# Side-chain replacements in a minibinder against Solca_4112

An arginine stood on a helix at one side of the binding site on the UPF0102 protein Solca_4112, just beyond a loop bearing four phenylalanines. The target therefore offered both charged and aromatic surfaces to an 87-residue helical minibinder.

Target sequence: MATHNDLGKAGEQIAFDHLVKNGYAIIERNWRYQHSEVDLIAQKNNELIFIEVKTRTGNFFGFPEEFVTSRKEKLFGLAADEFIYRSAHTGECRFDIVSITFSTDGKSYQVHHIEDAFFPR

Starting binder: MLSNKELSKLALRLVDYIAELVPEEEVDKLDDEIVNAIDYKEQIEAFEKAKKLLENVETDKPEIKEAALKIVNILLKERKRQLKEAQ

Folding the sequences together gives this model.
């Protein structure tokens, strides 16, 4: 069975490939600010998209895929604000979740892309 | 036996209680590990970290610490049972 590092890395790459296939331009991967990390930052139609990648095995009944805690929303927002400032972006922004669920043997997966999944406060 | 929905609510309450007891950066790390765990094993490890933190914290809010310890023990018991059933 693949380790956490293996599945997490595979999940992030699957999310990257999904976004590229769907017309997103990837700007940053694993962008860090203070105690926060944004998994992927992308652009499409002059919109800046900050992406949280979630990876799970299909036999794990964790939190709903669309769920983000208020703490995570706050941290994501702080990181996003800093990136917007540094890049001088003036257009719209969006926060997405891309959820990857692997079969128990790790050889197949499903992608669930939730656009506009949350709004940081 | 608690449902996964009920366990998720308890996990959120645990994080909220820990936020009353320790610095923000420690809470943020645990929150991510609990919520974004890939499987039962990872989430159990995150709850074990939370339990150790709670056992060692010095606080003027002992009732919150006690409530948090009760919750994390419930979560550990149920997730360990689910891990065995998933094998």
């Amino acid at each position: 069975m693949a380790t956490h590092n293996d599945l997490g890395k595979a999940g992030e790459q699957i999310a990257f490939d999904h976004l590229v296939k769907n017309g997103y331009a990837i700007i940053e991967r694993n962008w860090r600010y203070q105690h926060s990390e944004v998994d992927l930052i992308a652009q499409k139609n002059n919109e800046l998209i900050f992406i949280e990648v979630k990876t799970r095995t299909g036999n794990f009944f964790g939190f709903p895929e669309e769920f983000v805690t208020s703490r995570k929303e706050k941290l994501f927002g702080l990181a996003a604000d800093e990136f917007i400032y540094r890049s001088a972006h003036t257009g719209e922004c969006r926060f997405d979740i891309v959820s990857i669920t692997f079969s128990t043997d790790g050889k197949s997966y499903q992608v669930h892309h939730i656009e506009d999944a949350f709004f940081p406060r | 036996m608690l449902s996964n929905k009920e366990l998720s609510k308890l996990a959120l309450r645990l994080v909220d209680y820990i936020a009353e007891l320790v610095p923000e950066e420690e809470v943020d790390k645990l929150d991510d590990e609990i919520v974004n765990a890939i499987d039962y094993k990872e989430q159990i490890e995150a709850f074990e970290k939370a339990k150790k933190l709670l056992e060692n914290v010095e606080t003027d809010k002992p009732e919150i610490k006690e409530a948090a310890l009760k919750i994390v023990n419930i979560l550990l018991k149920e997730r360990k049972r689910q891990l065995k059933e998933a094998q």

All structures and binding outcomes here were computed, and none was checked by experiment.

## Proline in place of Asp39

Asp39, in a binder loop, only grazed the target's Thr57 and Phe60. With proline there, binding was expected to decrease relative to the starting design. The variant could not be placed reliably, but proline may have strained the backbone where neighbouring Ile38 hydrogen-bonded to target Thr57.

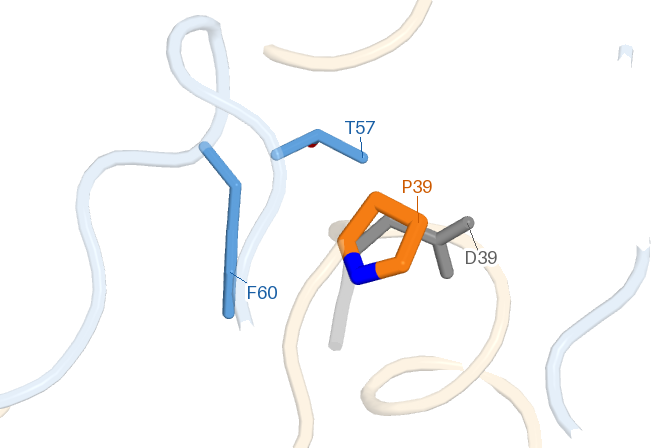
Proline (orange) in place of Asp39 (gray), overlaid on the earlier pose, with target Thr57 and Phe60 in blue. Dashes in these pictures mark polar contacts in a single prediction; the discussion ignores those that don't recur across predictions.

## Methionine in place of Asp28

Asp28, on the binder's second helix, formed a salt bridge with target Arg71 and lay against Leu75. The methionine variant was predicted to lose affinity. Its geometry was uncertain, though losing the charge pair was a plausible cause.

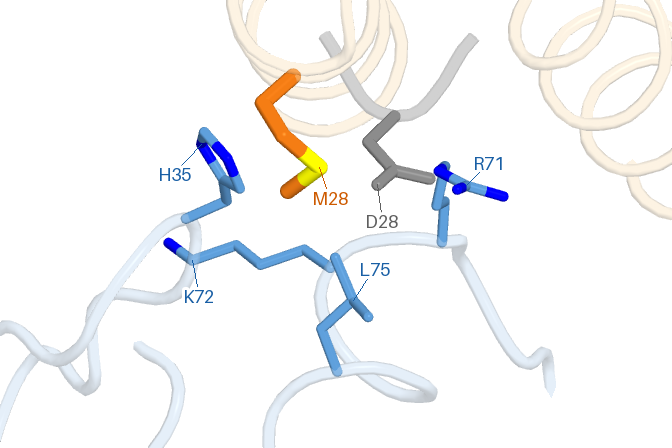
Methionine in place of Asp28, near target Arg71 and Leu75.

## Glutamine in place of Glu24

On the same helix, Glu24 made salt bridges with target Arg71 and Lys74. Glutamine hindered predicted binding. No dependable structure emerged, but a neutral amide could not have kept those bridges.

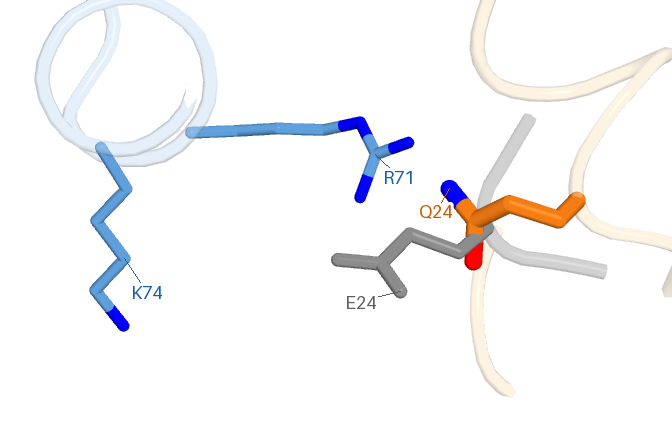
Glutamine in place of Glu24, with target Arg71 and Lys74.

## Methionine in place of Val35

Val35, also on the second helix, rested against target Phe67. With methionine, binding was expected to fall. The longer chain may have fitted poorly, although its position was unresolved.

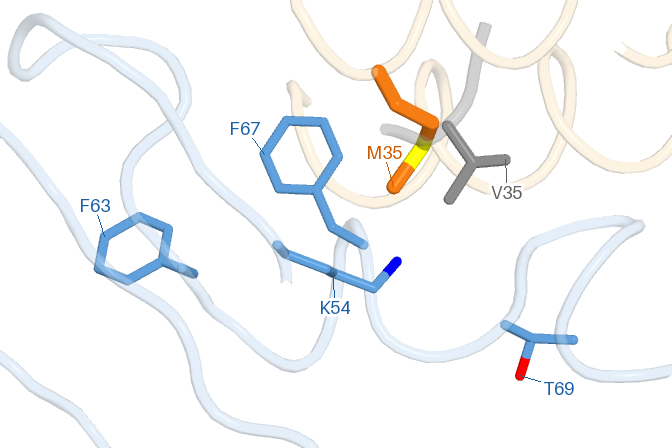
Methionine in place of Val35, near target Phe63 and Phe67.

## Leucine in place of Asp31

Midway along that helix, Asp31 hydrogen-bonded to target Thr69 and touched Arg71. The leucine variant was predicted to lose affinity. Its placement was unclear, but a hydrocarbon side chain could not have supplied the hydrogen bond.

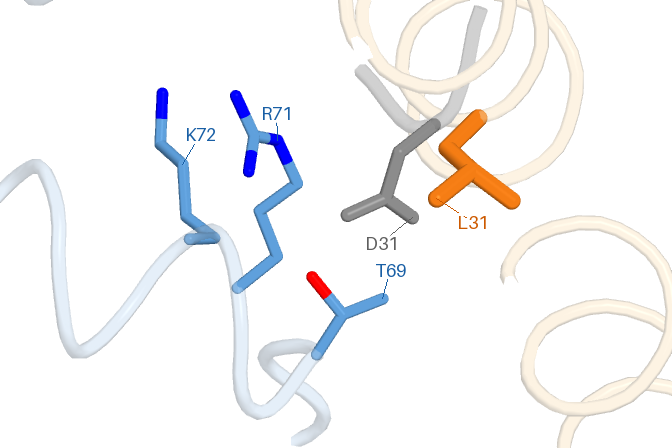
Leucine in place of Asp31, with target Thr69, Arg71 and Lys72.

## Serine in place of Asp31

Serine put a small hydroxyl where the binder's carboxylate had met target Thr69. The replacement was computed to be roughly neutral for binding, and aspartate stayed. No trustworthy model showed why, though serine might have offered a substitute hydrogen bond.

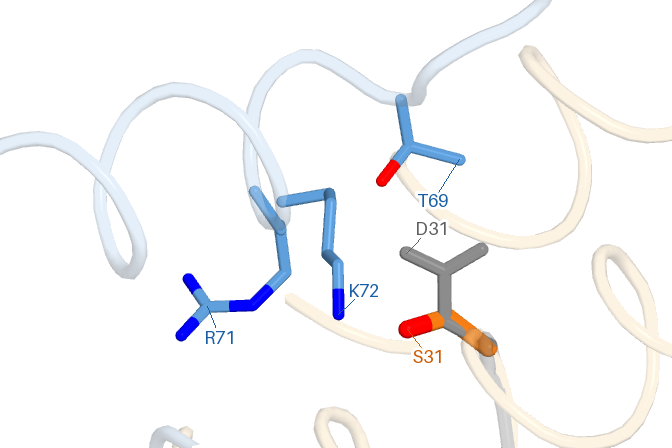
Serine in place of Asp31, with target Thr69, Arg71 and Lys72.

## Asparagine in place of Asp32

The binder's next residue, Asp32, sat close to another negative charge, target Glu52. With asparagine, binding was expected to decrease. Removing an apparent repulsion was thus no guarantee of improvement, and the uncertain structure left the loss unexplained.

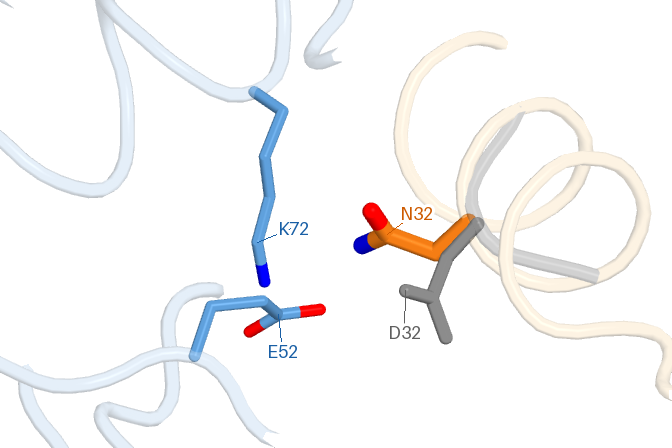
Asparagine in place of Asp32, overlaid on the earlier pose beside target Glu52 and Lys72.

## Asparagine in place of Asp31

Asparagine kept the shape of the binder's partner for target Thr69 while removing its charge. This variant was predicted to lose affinity, and it could not be positioned with confidence. Since uncharged serine had been tolerated, charge alone did not explain the result.

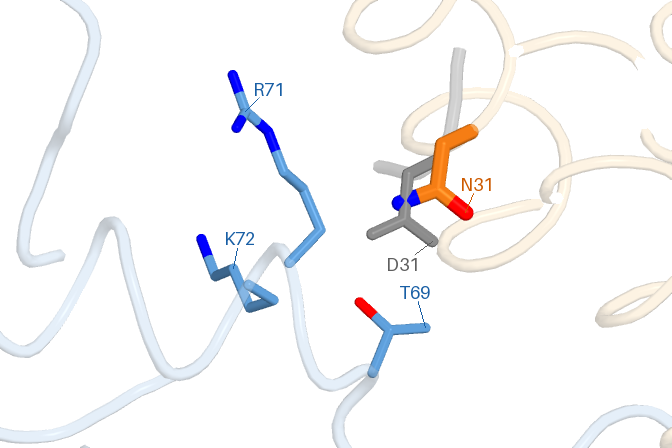
Asparagine in place of Asp31, with target Thr69, Arg71 and Lys72.

## Threonine in place of Leu12

Leu12, on the binder's first helix, leaned against target Phe67 and Thr69. Threonine helped predicted binding and was carried forward. It kept the Phe67 contact, and binder Leu7 reached target Phe63, although Glu24 lost its bridge to target Arg71 and Arg79 its hydrogen bond to target Phe61. The smaller side chain may have let the helix settle against the aromatic loop.

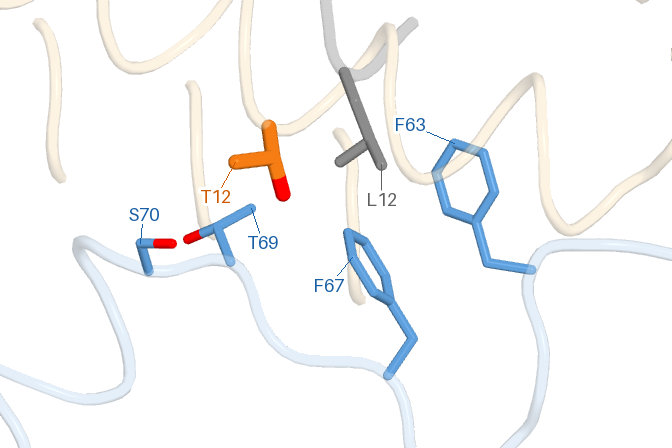
Threonine in place of Leu12, near target Phe67, Thr69 and Ser70.

## Leucine in place of Asp28

Binder Asp28 now touched target His35 and Leu75 while still pairing with Arg71. With leucine, binding was expected to drop below that of the best design so far. Leucine touched all three residues but lacked the salt bridge, suggesting, as methionine had, that nonpolar contact could not replace this charge.

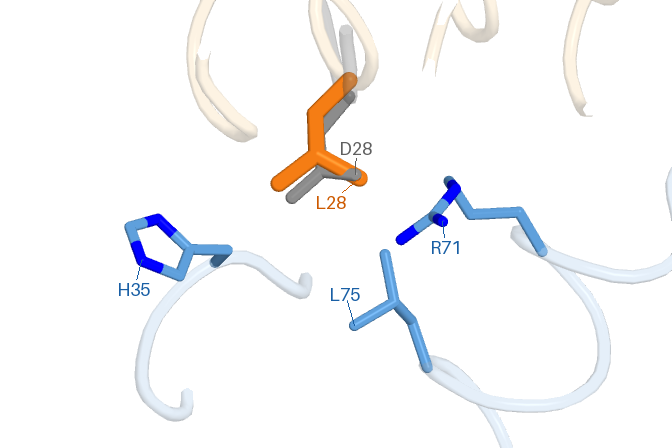
Leucine in place of Asp28, among target His35, Arg71 and Leu75.

## Tyrosine in place of Ala19

Ala19, on the first helix, scarcely reached target Arg71. The tyrosine variant was predicted to lose affinity. Its ring lay against Arg71, and binder Glu24 regained its bridge, but binder Val15 and Val27 lost contact with that arginine. The bulky ring probably disrupted existing packing.

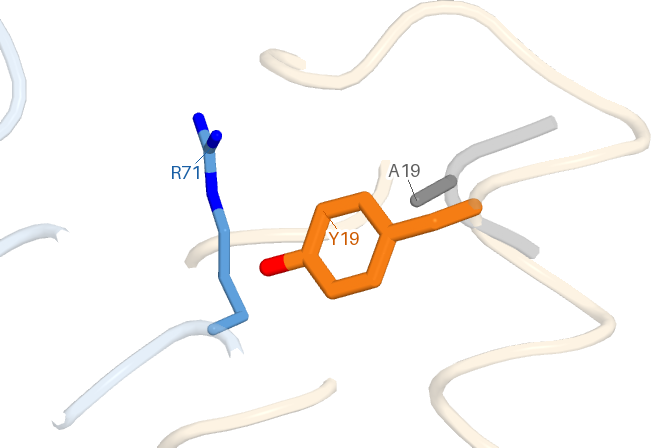
Tyrosine in place of Ala19, beside target Arg71.

## Glutamate in place of Asn4

Early in the first helix, Asn4 hydrogen-bonded to the backbone of target Phe61 and Gly62. Glutamate greatly helped predicted binding and joined Thr12 in the best design so far. It rested on Gly62 without those bonds. Binder Ala11 and Val15 gained contacts with target Phe67 and Thr69, respectively, while binder Val35 left Phe67. Releasing the bonds may have allowed the helix to seat better.

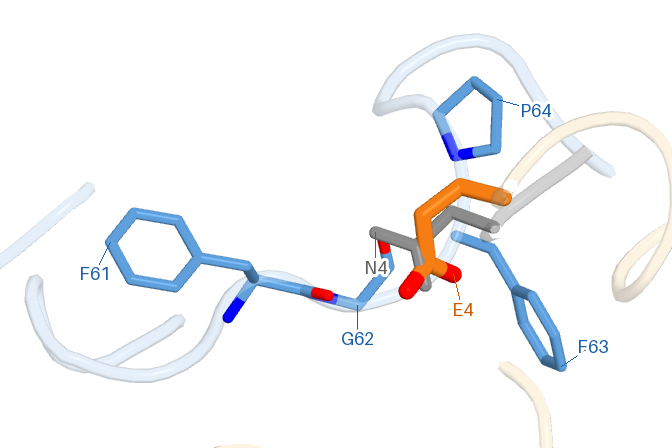
Glutamate in place of Asn4, near target Phe61, Gly62 and Phe63.

## Glutamate in place of Asp31

Binder Asp31 still hydrogen-bonded to target Thr69. With the longer glutamate, binding was expected to decrease. It kept that bond and added a salt bridge to target Arg71 and a bond to the Lys72 backbone. However, binder Ala11, Val15 and Gln43 each lost a contact with the aromatic loop, so the extra reach may have shifted the binder unfavourably.

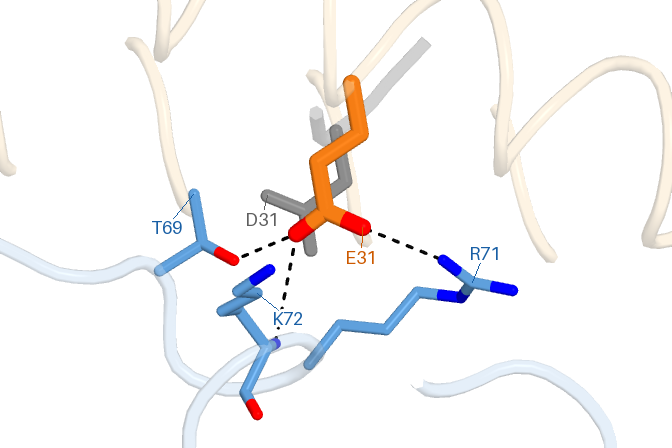
Glutamate in place of Asp31, with target Thr69, Arg71 and Lys72.

## Lysine in place of Asp32

In the best design so far, Asp32 formed a salt bridge with target Lys72. The lysine variant was predicted to suffer a large loss of affinity. Its arrangement was uncertain, but reversing the charge could have turned attraction into repulsion. Together with the asparagine result, this suggested a preference for an acid.

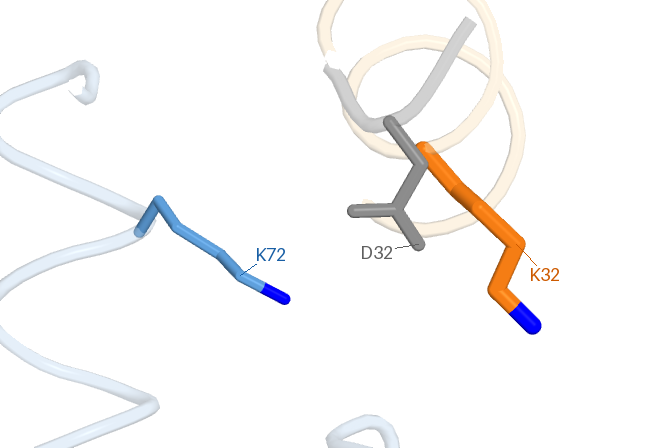
Lysine in place of Asp32, overlaid on the earlier pose beside target Lys72.

## Lysine in place of Gln43

Gln43, on the third helix, lay against target Phe60 and Phe63. Lysine severely hindered predicted binding. Without a reliable structure, the cost of burying a charge beside those rings remained only a possible explanation.

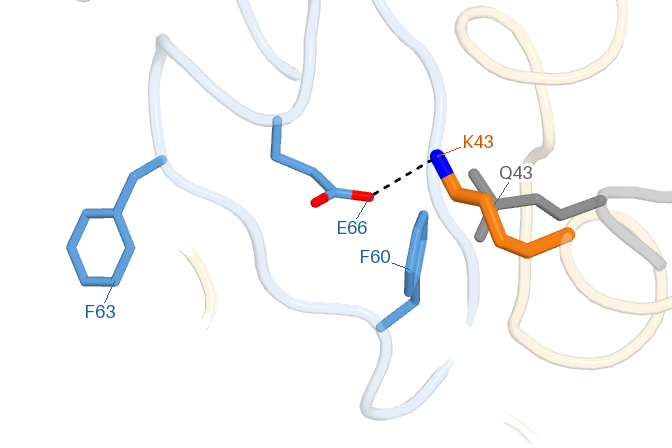
Lysine in place of Gln43, near target Phe60, Phe63 and Glu66.

## Lysine in place of Glu42

Neighbouring Glu42 touched target His4 and hydrogen-bonded to it. With lysine, binding was expected to increase, and the replacement was kept alongside Glu4 and Thr12. Lysine stayed against His4 without the bond, while binder Val35 regained target Phe67 and binder Asn36 met target Lys54. The benefit may have come from that packing elsewhere.

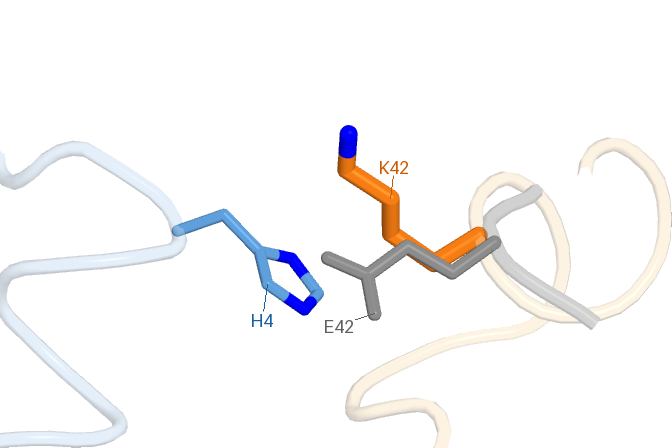
Lysine in place of Glu42, beside target His4.

## Glutamine in place of Glu24, revisited

By now binder Glu24 lay against target His35 and made no salt bridge. The glutamine variant was predicted to lose a great deal of affinity. It retained the His35 contact, but distant binder Thr12 lost a hydrogen bond it had acquired with target Ser70. Local contacts did not explain so large an effect, though longer-range attraction to the target's basic helix may have mattered.

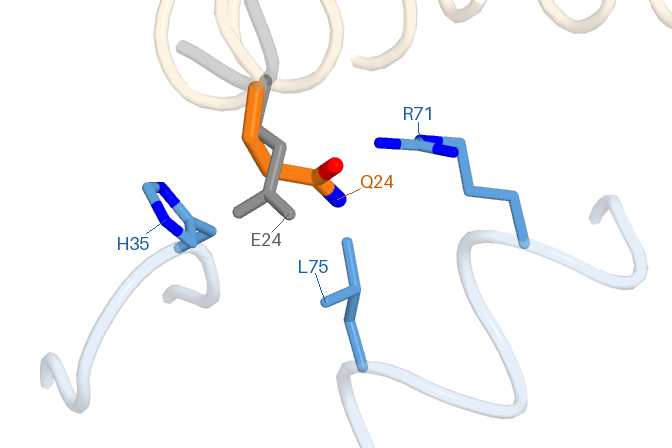
Glutamine in place of Glu24, with target His35, Arg71 and Leu75.

## Leucine in place of Arg79

Arg79, on the binder's fourth helix, brushed target Phe60, Gly62 and Phe63. Leucine hindered predicted binding. It settled against Phe63, but first-helix contacts were reshuffled, with binder Ser8 losing target Phe63 and binder Thr12 losing target Phe67. Those losses may have outweighed the new packing.

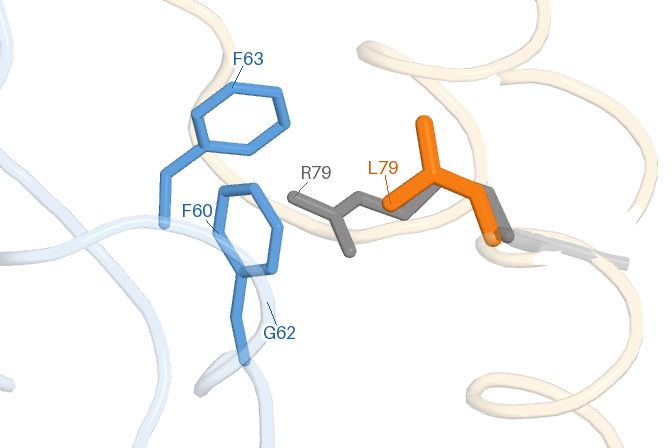
Leucine in place of Arg79, near target Phe60, Gly62 and Phe63.

## The resulting design and the target's preferences

The best design overall carried glutamate in place of Asn4, threonine in place of Leu12 and lysine in place of Glu42. Its interface was modelled with confidence, and it was predicted to bind far better than the starting design.

Final binder: MLSEKELSKLATRLVDYIAELVPEEEVDKLDDEIVNAIDYKKQIEAFEKAKKLLENVETDKPEIKEAALKIVNILLKERKRQLKEAQ

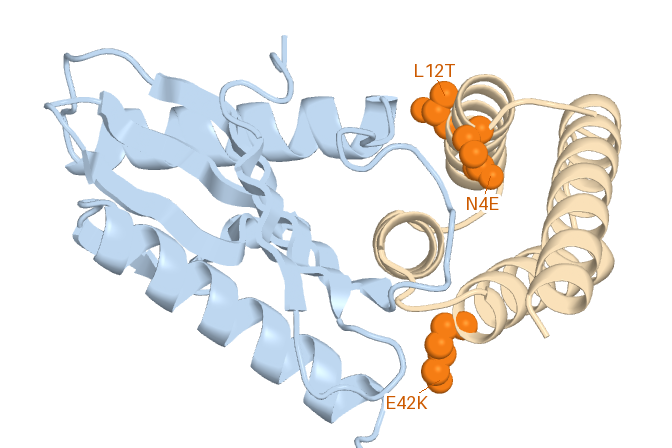
The final complex, with the target pale blue, the binder pale orange and the replaced side chains as orange spheres.

Along the target's aromatic loop, the predictions favoured a first helix with small or aliphatic side chains. Binder Leu7, Ser8, Ala11 and Val15 together covered target Phe63, Phe67 and Thr69, while Thr12 added hydrogen bonds to target Ser70. Glutamate was preferred to asparagine at position 4, and lysine to glutamate at 42. Binder Ile38 and Tyr40 bonded to the target backbone, but neither was varied.

On the second helix, the predictions favoured acids at 24, 28 and 32, with Asp28 paired to target Arg71. They also favoured compact valine at 35 and either aspartate or serine at 31. They argued against proline at 39, tyrosine at 19, lysine at 32 or 43, and leucine at 79. Extra contact at one position was repeatedly a poor trade when it came with lost packing along the first helix.